Student: The target is a SpoIIAA-like protein from Salinimicrobium: MSHFQSSLNLPFTTFYFYENYVVSEPHEGIVIGDSEIDQIREICATHYSNKKFVYISHRINNFSVNPMVYKKLGEMKNMVGFGVVSQKVSSLNMAAFEKNFSKAPFEMFLDLEKAKGWIQKILTS

The starting nanobody, numbered sequentially, is: DVQLVESGGGLVQPGGSLRLSCAASESISSSRLTAWYRQGPGEQRELVAVIFKDGGPGYADSVKGRFTISRDNAKNMVYLLMSNLRPEDTAVYYCNRGYDSPWGQGTQVTVSS

This is the structural model for those sequences.
């Protein structure tokens, strides 16, 4: 993540902020639930304000997501896409299930470079 | 409508310390996170630290271990204690709560040998 504008280390994730997208790397063993999603929404709203952005979950570690959090995340009108990046089959299968709960465009990728290509397409649509 | 005012900046030598203050016109504990950003000459604003209403603090890699953000709800204040300051910490520091509210004037921190 050598080209980001800002980083932010939280107890449950590390964020890397770019101009039009943010990469989140959740920590080992955490659960993303209501408290965590509220913090994610608050910091993304602070950083991006009303600017369109894409959220990328870069899933390096083992963690859990309560899929109902996607309802709250979908309330952010300027989050125009949600991407999951992982090389683990189990993580991608979990993401495929989570996709059913997302109102925003939601896609899965094997690497960050493919996700960046998608980010450019969704921001220009 | 919360108005945020930054103060506490100044000139300090490398290795020195400063405490910045963010004063709010309304209770901070009842609403939202407070974030500190900084902007060096010719640079984009950089997120430095955050404190959540109900959570612990978060820090940028560039300042982790040197800066401490804290909150005093009774005084409607958020503080940024900056220790072991370096010339690259020279910037105008801003606090913000993520609304469409305009940025304040900030407080200048200059670290010079």
């Amino acid at each position: 993540m050598s080209h980001f504008q800002s980083s932010l280390n939280l107890p449950f994730t590390t964020f890397y902020f770019y101009e039009n997208y943010v990469v989140s790397e959740p920590h080992e063993g955490i659960v993303i639930g209501d408290s965590e999603i509220d913090q994610i929404r608050e910091i993304c709203a602070t950083h991006y304000s009303n600017k369109k952005f894409v959220y990328i979950s870069h899933r390096i570690n083992n963690f859990s997501v309560n899929p109902m959090v996607y309802k709250k995340l979908g309330e952010m009108k300027n989050m125009v896409g949600f991407g999951v990046v992982s090389q683990k089959v189990s993580s991608l299968n979990m993401a495929a299930f989570e996709k059913n709960f997302s109102k925003a465009p939601f896609e899965m990728f094997l690497d960050l470079e493919k996700a960046k290509g998608w980010i450019q397409k969704i921001l220009t649509s | 409508d919360v108005q945020l005012v930054e103060s506490g900046g100044g000139l300090v030598q490398p290795g020195g310390s400063l405490r910045l203050s963010c004063a709010a016109s309304e209770s901070i504990s009842s609403s939202r996170l407070t974030a500190w950003y900084r902007q060096g000459p010719g640079e984009q604003r950089e997120l430095v630290a955050v404190i959540f209403k109900d959570g612990g603090p978060g820090y940028a890699d560039s300042v982790k271990g040197r800066f401490t953000i804290s909150r005093d709800n009774a005084k409607n204040m958020v503080y940024l204690l900056m220790s072991n300051l370096r010339p690259e910490d020279t910037a105008v520091y801003y606090c913000n709560r993520g609304y469409d509210s305009p940025w304040g004037q900030g407080t200048q921190v200059t670290v010079s040998s």

Tutor: None of these binders has been made or tested, so every structure and outcome is a prediction.

Student: Is p.Arg32Lys, in the binder's CDR1, enhancing, neutral or detrimental?

Tutor: Enhancing, by prediction, so it becomes the baseline. Arg32 lies against the target's helical Glu42 and forms a salt bridge with it. Lys32 keeps the contact and the positive charge but loses the bridge, so the contacts don't explain the gain.

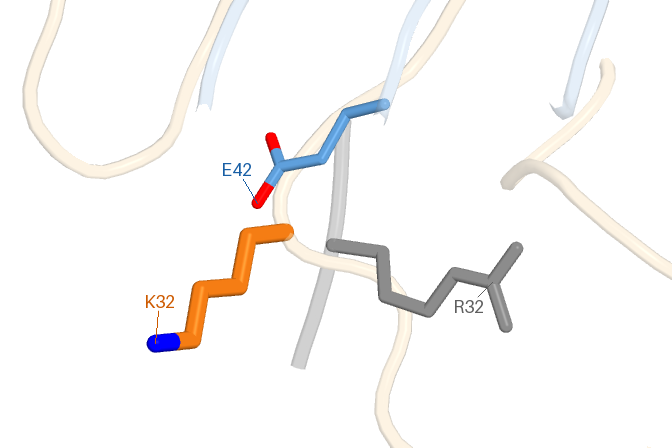
The p.Arg32Lys swap beside Glu42, with the old side chain gray, the new one orange and target residues blue. These views use one predicted model apiece and draw its polar contacts as dashes; the text follows the consensus of the predictions, so the two can differ.

Student: True or false: p.Phe52Tyr and p.Tyr59Phe in CDR2, with p.Tyr99Leu in CDR3, boost affinity.

Tutor: False; predicted affinity falls sharply. In the baseline, Phe52 rests on the target's Leu10, Gln39 and Glu42, Tyr59 pairs its backbone with target Asn9, and Tyr99 hydrogen-bonds to target Asn50. The variant has no reliable placement, and no single swap can be blamed.

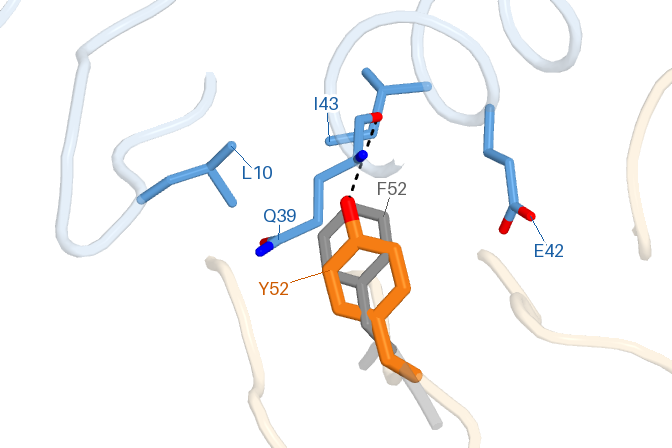
The p.Phe52Tyr swap with target Leu10, Gln39, Glu42 and Ile43.

Student: What does p.Lys32Leu do to complex formation?

Tutor: It is predicted to disfavour it strongly. Lys32 leans on target Glu42, whereas with leucine the binder finds no convincing position. Arginine and lysine are both accommodated, which suggests this acidic neighbourhood prefers a positive side chain.

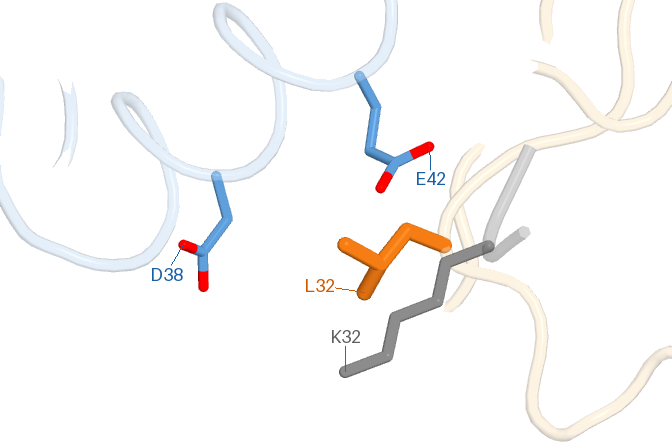
The p.Lys32Leu swap with target Asp38 and Glu42.

Student: Would p.Val50Ile, in CDR2, improve on the baseline?

Tutor: No, it is a large predicted setback. Val50 sits against Leu8 on a target strand, and the isoleucine variant cannot be placed with confidence. Both are hydrophobic and branched, so perhaps there is no room for the extra carbon.

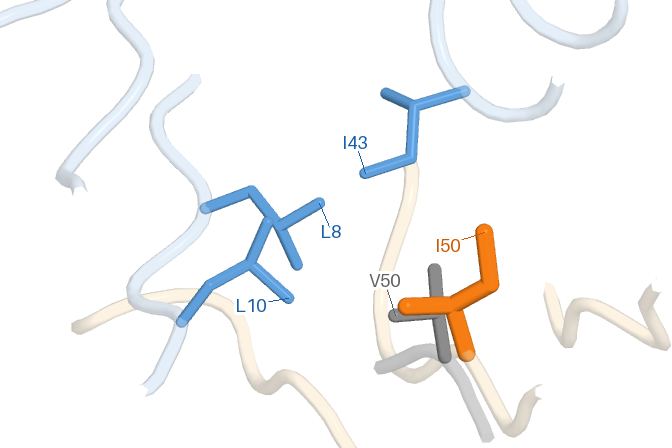
The p.Val50Ile swap with target Leu8, Leu10 and Ile43.

Student: How would you classify p.Tyr99Arg on its own?

Tutor: As enhancing in the prediction, and it is carried forward. Tyr99 touches the target's Ala45, Ser49 and Asn50. Arg99 keeps the first two contacts and the hydrogen bond to Asn50, and adds one to the Ser49 backbone. A long, flexible donor plausibly suits this polar loop.

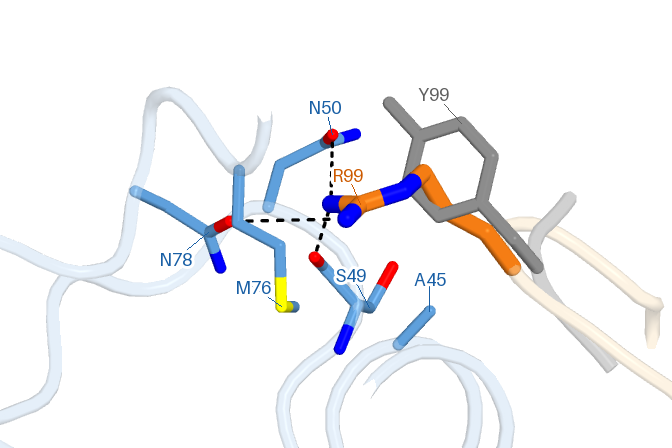
The p.Tyr99Arg swap with target residues including Ala45, Ser49 and Asn50.

Student: True or false: p.Thr34Ile, in CDR1, raises affinity.

Tutor: False; computed affinity goes down. Neither residue touches the target consistently, so the effect looks indirect. The binder's Val50 and Phe52 gain contact with target Ile43 while its Leu47 loses it, and Arg99 trades target Ser49 for a salt bridge with Glu42.

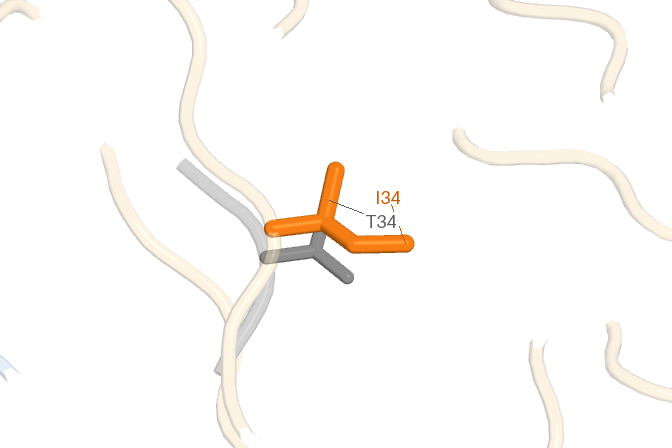
The p.Thr34Ile swap, with no target residue close enough to draw.

Student: What do you predict for complex formation with p.Gly58Asn, in CDR2?

Tutor: It is strongly disfavoured. Gly58 only grazes the target strand from Leu8 to Leu10. Asn58 presses on both leucines, while the binder's Phe52 loses Leu10 and Leu47 loses Ile43. A polar amide may be intruding on hydrophobic packing.

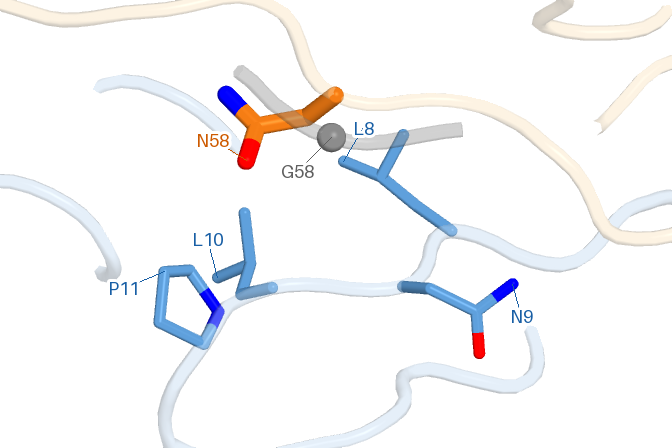
The p.Gly58Asn swap with target Leu8, Asn9, Leu10 and Pro11.

Student: Would combining p.Leu33Phe in CDR1 with p.Gly98Tyr and p.Asp100Asn in CDR3 give a better hit?

Tutor: No, the prediction is a major setback. Phe33 touches the same target helix residues as Leu33: Glu42, Ile43 and Thr46. Tyr98 replaces glycine's backbone bond to Thr46 with contacts to Glu42 and Ala45, and Asn100 drops aspartate's bond to target Asn50. Framework bonds from Tyr37 to target His47 and Leu47 to target Ser6 also vanish. The swaps' separate effects are unknown.

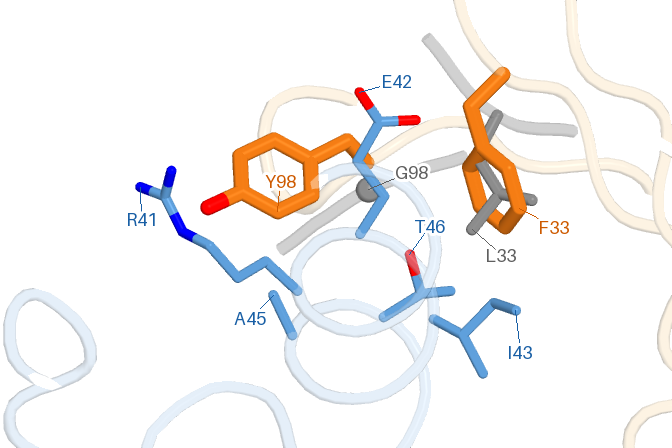
The p.Leu33Phe and p.Gly98Tyr swaps with target residues including Glu42, Ile43, Ala45 and Thr46.

Student: Is p.Ser101Arg, in CDR3, enhancing, neutral or detrimental?

Tutor: About neutral in the prediction, so the baseline stays. Ser101 has no lasting target contact. Arg101 bonds to the backbone of target Thr46, but Arg99 loses its bond to the Ser49 backbone, and these may cancel.

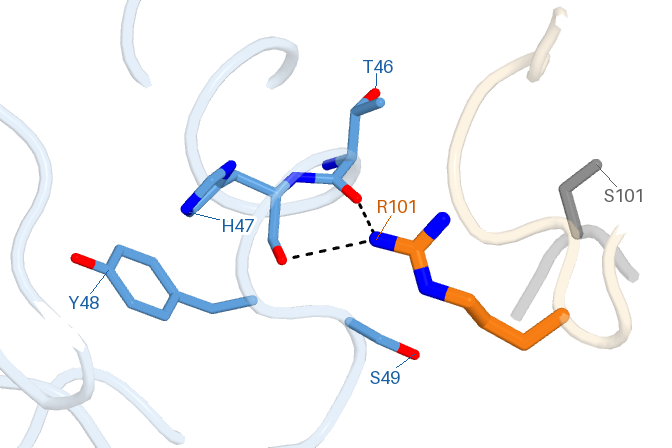
The p.Ser101Arg swap near target Thr46 to Ser49, with the old binder laid onto the new pose.

Student: True or false: p.Arg99Ser strengthens binding.

Tutor: False; it is predicted to weaken it. Arg99 hydrogen-bonds to the target's Ser49 and Asn50, whereas Ser99 keeps only the contact with Ala45. Serine is polar too, but probably too short to reach the loop.

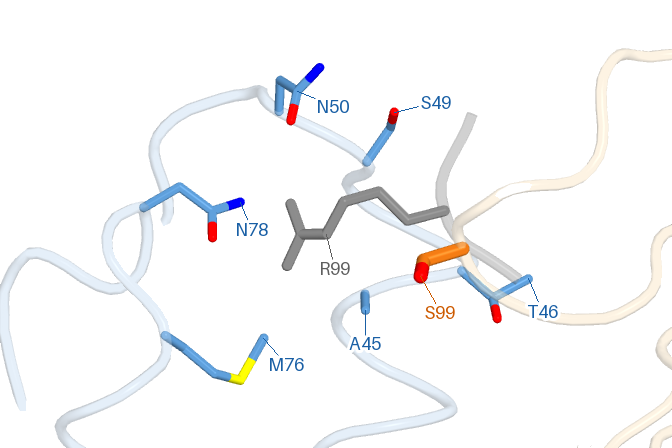
The p.Arg99Ser swap with target residues including Ala45, Ser49 and Asn50.

Student: How does p.Pro57Thr, in CDR2, affect complex formation?

Tutor: It is predicted to favour it, giving a new baseline. Both residues merely brush the target's Asn9, Leu10 and Pro11. Nearby, though, binder Phe52 gains target Ile43, Lys53 gains Glu42, and Asp54 bonds to Gln39, while Lys32 leaves Glu42 and Arg99 loses a bond to Ser49. Removing proline's rigid ring may let CDR2 settle against the helix.

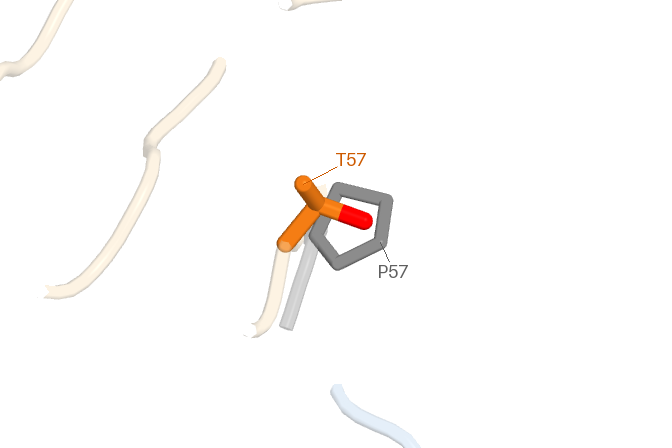
The p.Pro57Thr swap, with no target residue near enough to show.

Student: Would p.Leu33Ile, with p.Asn96Tyr and p.Arg99Ile in CDR3, improve our hit?

Tutor: Yes, it is a predicted improvement, and all three are kept. Ile33 retains the target's Glu42 and Ile43 but lets go of Thr46. Where Asn96 hardly reaches Thr46, Tyr96 rests on it and hydrogen-bonds to Ser49. Ile99 touches target Asn50 in place of arginine's hold on Ser49, and binder Val50 gains Ile43. Tyr96 may take over its partners' duties, but no swap can be credited alone.

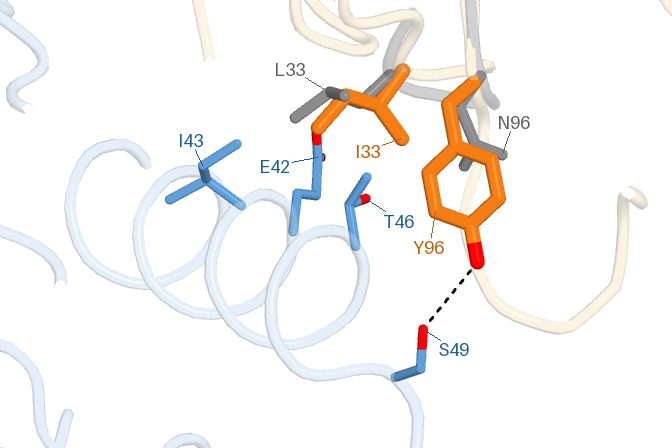
The p.Leu33Ile and p.Asn96Tyr swaps with target Glu42, Ile43, Thr46 and Ser49.

Student: Which class does p.Phe52Leu fall into?

Tutor: Strongly detrimental, as modelled. Phe52 spans the target's strand and helix, touching Leu10, Gln39, Glu42 and Ile43. Leu52 keeps only Gln39 and Ile43, and the binder's Leu47 and Val50 both lose Ile43. Lys53 swaps its backbone bond to Glu42 for a salt bridge, evidently not enough. The broad ring seems to support the surrounding packing.

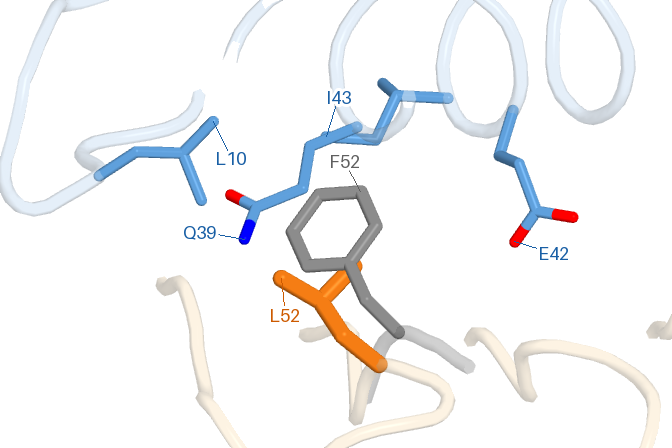
The p.Phe52Leu swap with target Leu10, Gln39, Glu42 and Ile43.

Student: True or false: p.Lys53Leu, in CDR2, increases affinity.

Tutor: False; expected affinity drops steeply. Lys53 lies along target Glu42, with a backbone hydrogen bond to it. Leu53 holds no steady contact, and binder Asp54 loses its bond to Gln39. As at position 32, a positive charge probably suits this acidic spot better than a hydrocarbon.

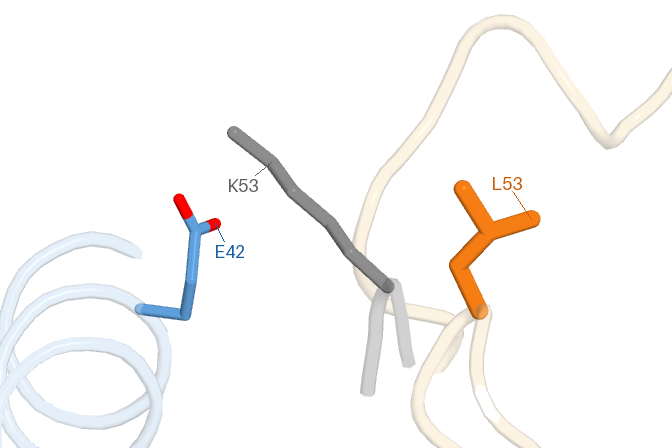
The p.Lys53Leu swap beside target Glu42.

Student: What is the outlook for complex formation with p.Phe52Ile?

Tutor: It is heavily disfavoured in the prediction. Of phenylalanine's target partners, Ile52 keeps only Gln39, adding Pro11 as the whole binder shifts. Framework Tyr37 loses its bond to target His47, and Leu47 loses Ser6 and Phe17. A compact, branched side chain apparently cannot stand in for the ring.

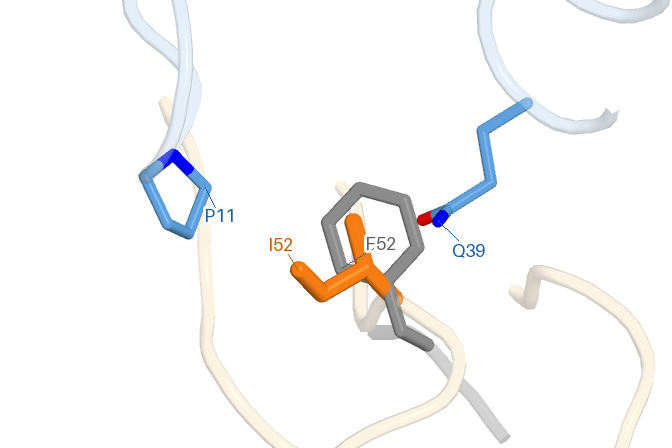
The p.Phe52Ile swap with target Pro11 and Gln39, the old binder laid onto the new pose.

Student: Would p.Phe52Met be an improvement on the baseline?

Tutor: No, it is a predicted setback, though milder than leucine or isoleucine. Met52 keeps target Gln39 and Ile43 but loses Leu10 and Glu42, and binder Leu47 and Val50 again leave Ile43. Its flexibility may help it adapt, without supplying the ring's breadth.

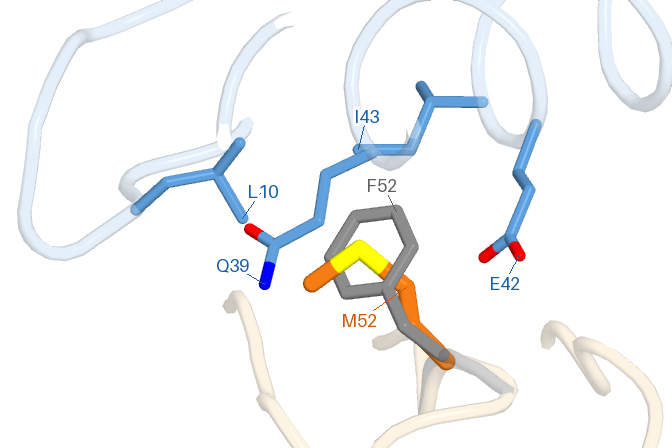
The p.Phe52Met swap with target Leu10, Gln39, Glu42 and Ile43.

Student: How would you classify p.Gly98Leu?

Tutor: As severely detrimental to predicted affinity. Gly98 skims the target's Thr46 and Ser49. Leu98 makes no stable contact, and neighbouring Ile99 loses target Asn50. CDR3 may need glycine's small size or backbone freedom, which fits the earlier Tyr98 combination too.

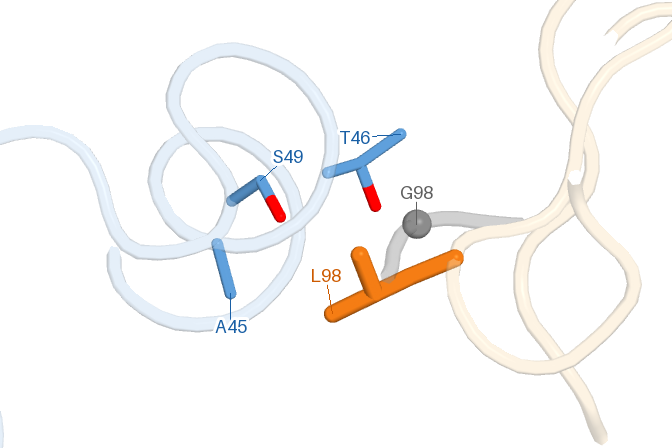
The p.Gly98Leu swap with target Ala45, Thr46 and Ser49.

Student: True or false: p.Phe52Gly, p.Tyr59Gly and p.Ile99Tyr together boost affinity.

Tutor: False; predicted affinity falls a long way. No trustworthy pose remains to preserve the Phe52 packing, the Tyr59 pairing with target Asn9, or the Ile99 contact with Asn50. Losing the ring at 52 is a likely contributor, but this step cannot isolate it.

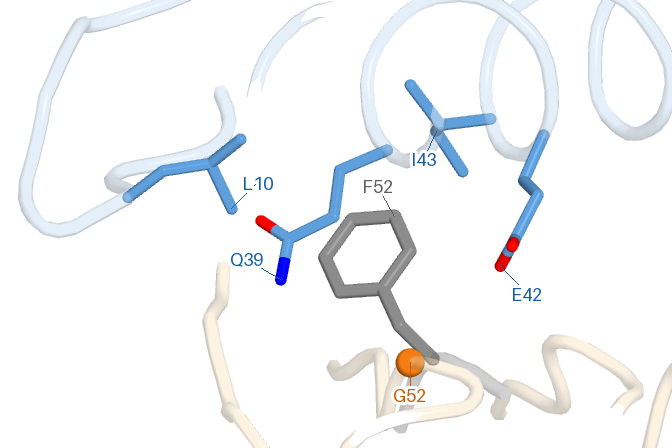
The p.Phe52Gly swap with target Leu10, Gln39, Glu42 and Ile43, the variant laid onto the earlier design's pose.

Student: Which design comes out best overall?

Tutor: The one carrying p.Arg32Lys, p.Leu33Ile, p.Pro57Thr, p.Asn96Tyr and, by way of arginine, p.Tyr99Ile. It is predicted to bind far better than the start, with a confidently modelled interface: DVQLVESGGGLVQPGGSLRLSCAASESISSSKITAWYRQGPGEQRELVAVIFKDGGTGYADSVKGRFTISRDNAKNMVYLLMSNLRPEDTAVYYCYRGIDSPWGQGTQVTVSS

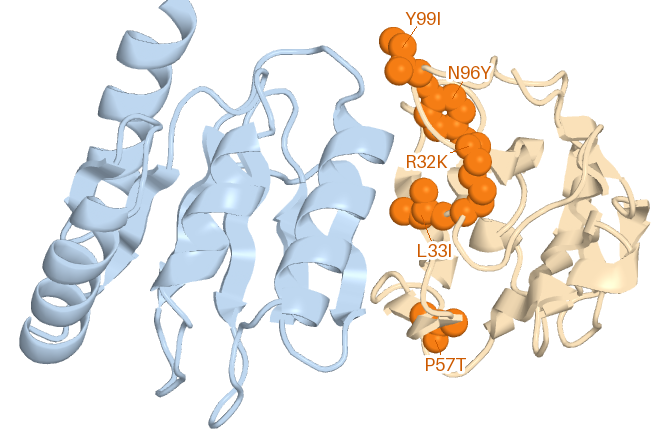
The whole final complex, target pale blue and binder pale orange, with side chains that differ from the start as orange spheres.

Student: So what does this target want from a binder?

Tutor: The predictions favour a hydrophobic centre, with the binder's Ile33, Leu47, Val50 and Phe52 gathered on target Ile43, and the last three also covering Leu8 or Leu10. Position 52 does best with phenylalanine, and 50 with valine.

Around that centre they favour hydrogen bonds. The binder's Leu47, Tyr59 and Asp61 hold the target strand at Ser6, Ser7 and Asn9, while Asp54, Tyr37 and Tyr96 bond to Gln39, His47 and Ser49. They also favour lysines at binder positions 32 and 53, near the acidic Glu42, threonine over proline at 57, and a side chain at 99 large enough to reach the target's Ser49–Asn50 loop.

They weigh against leucine in place of either lysine, smaller or non-aromatic residues at 52, isoleucine at 34 or 50, and bulk in place of Gly58 or Gly98.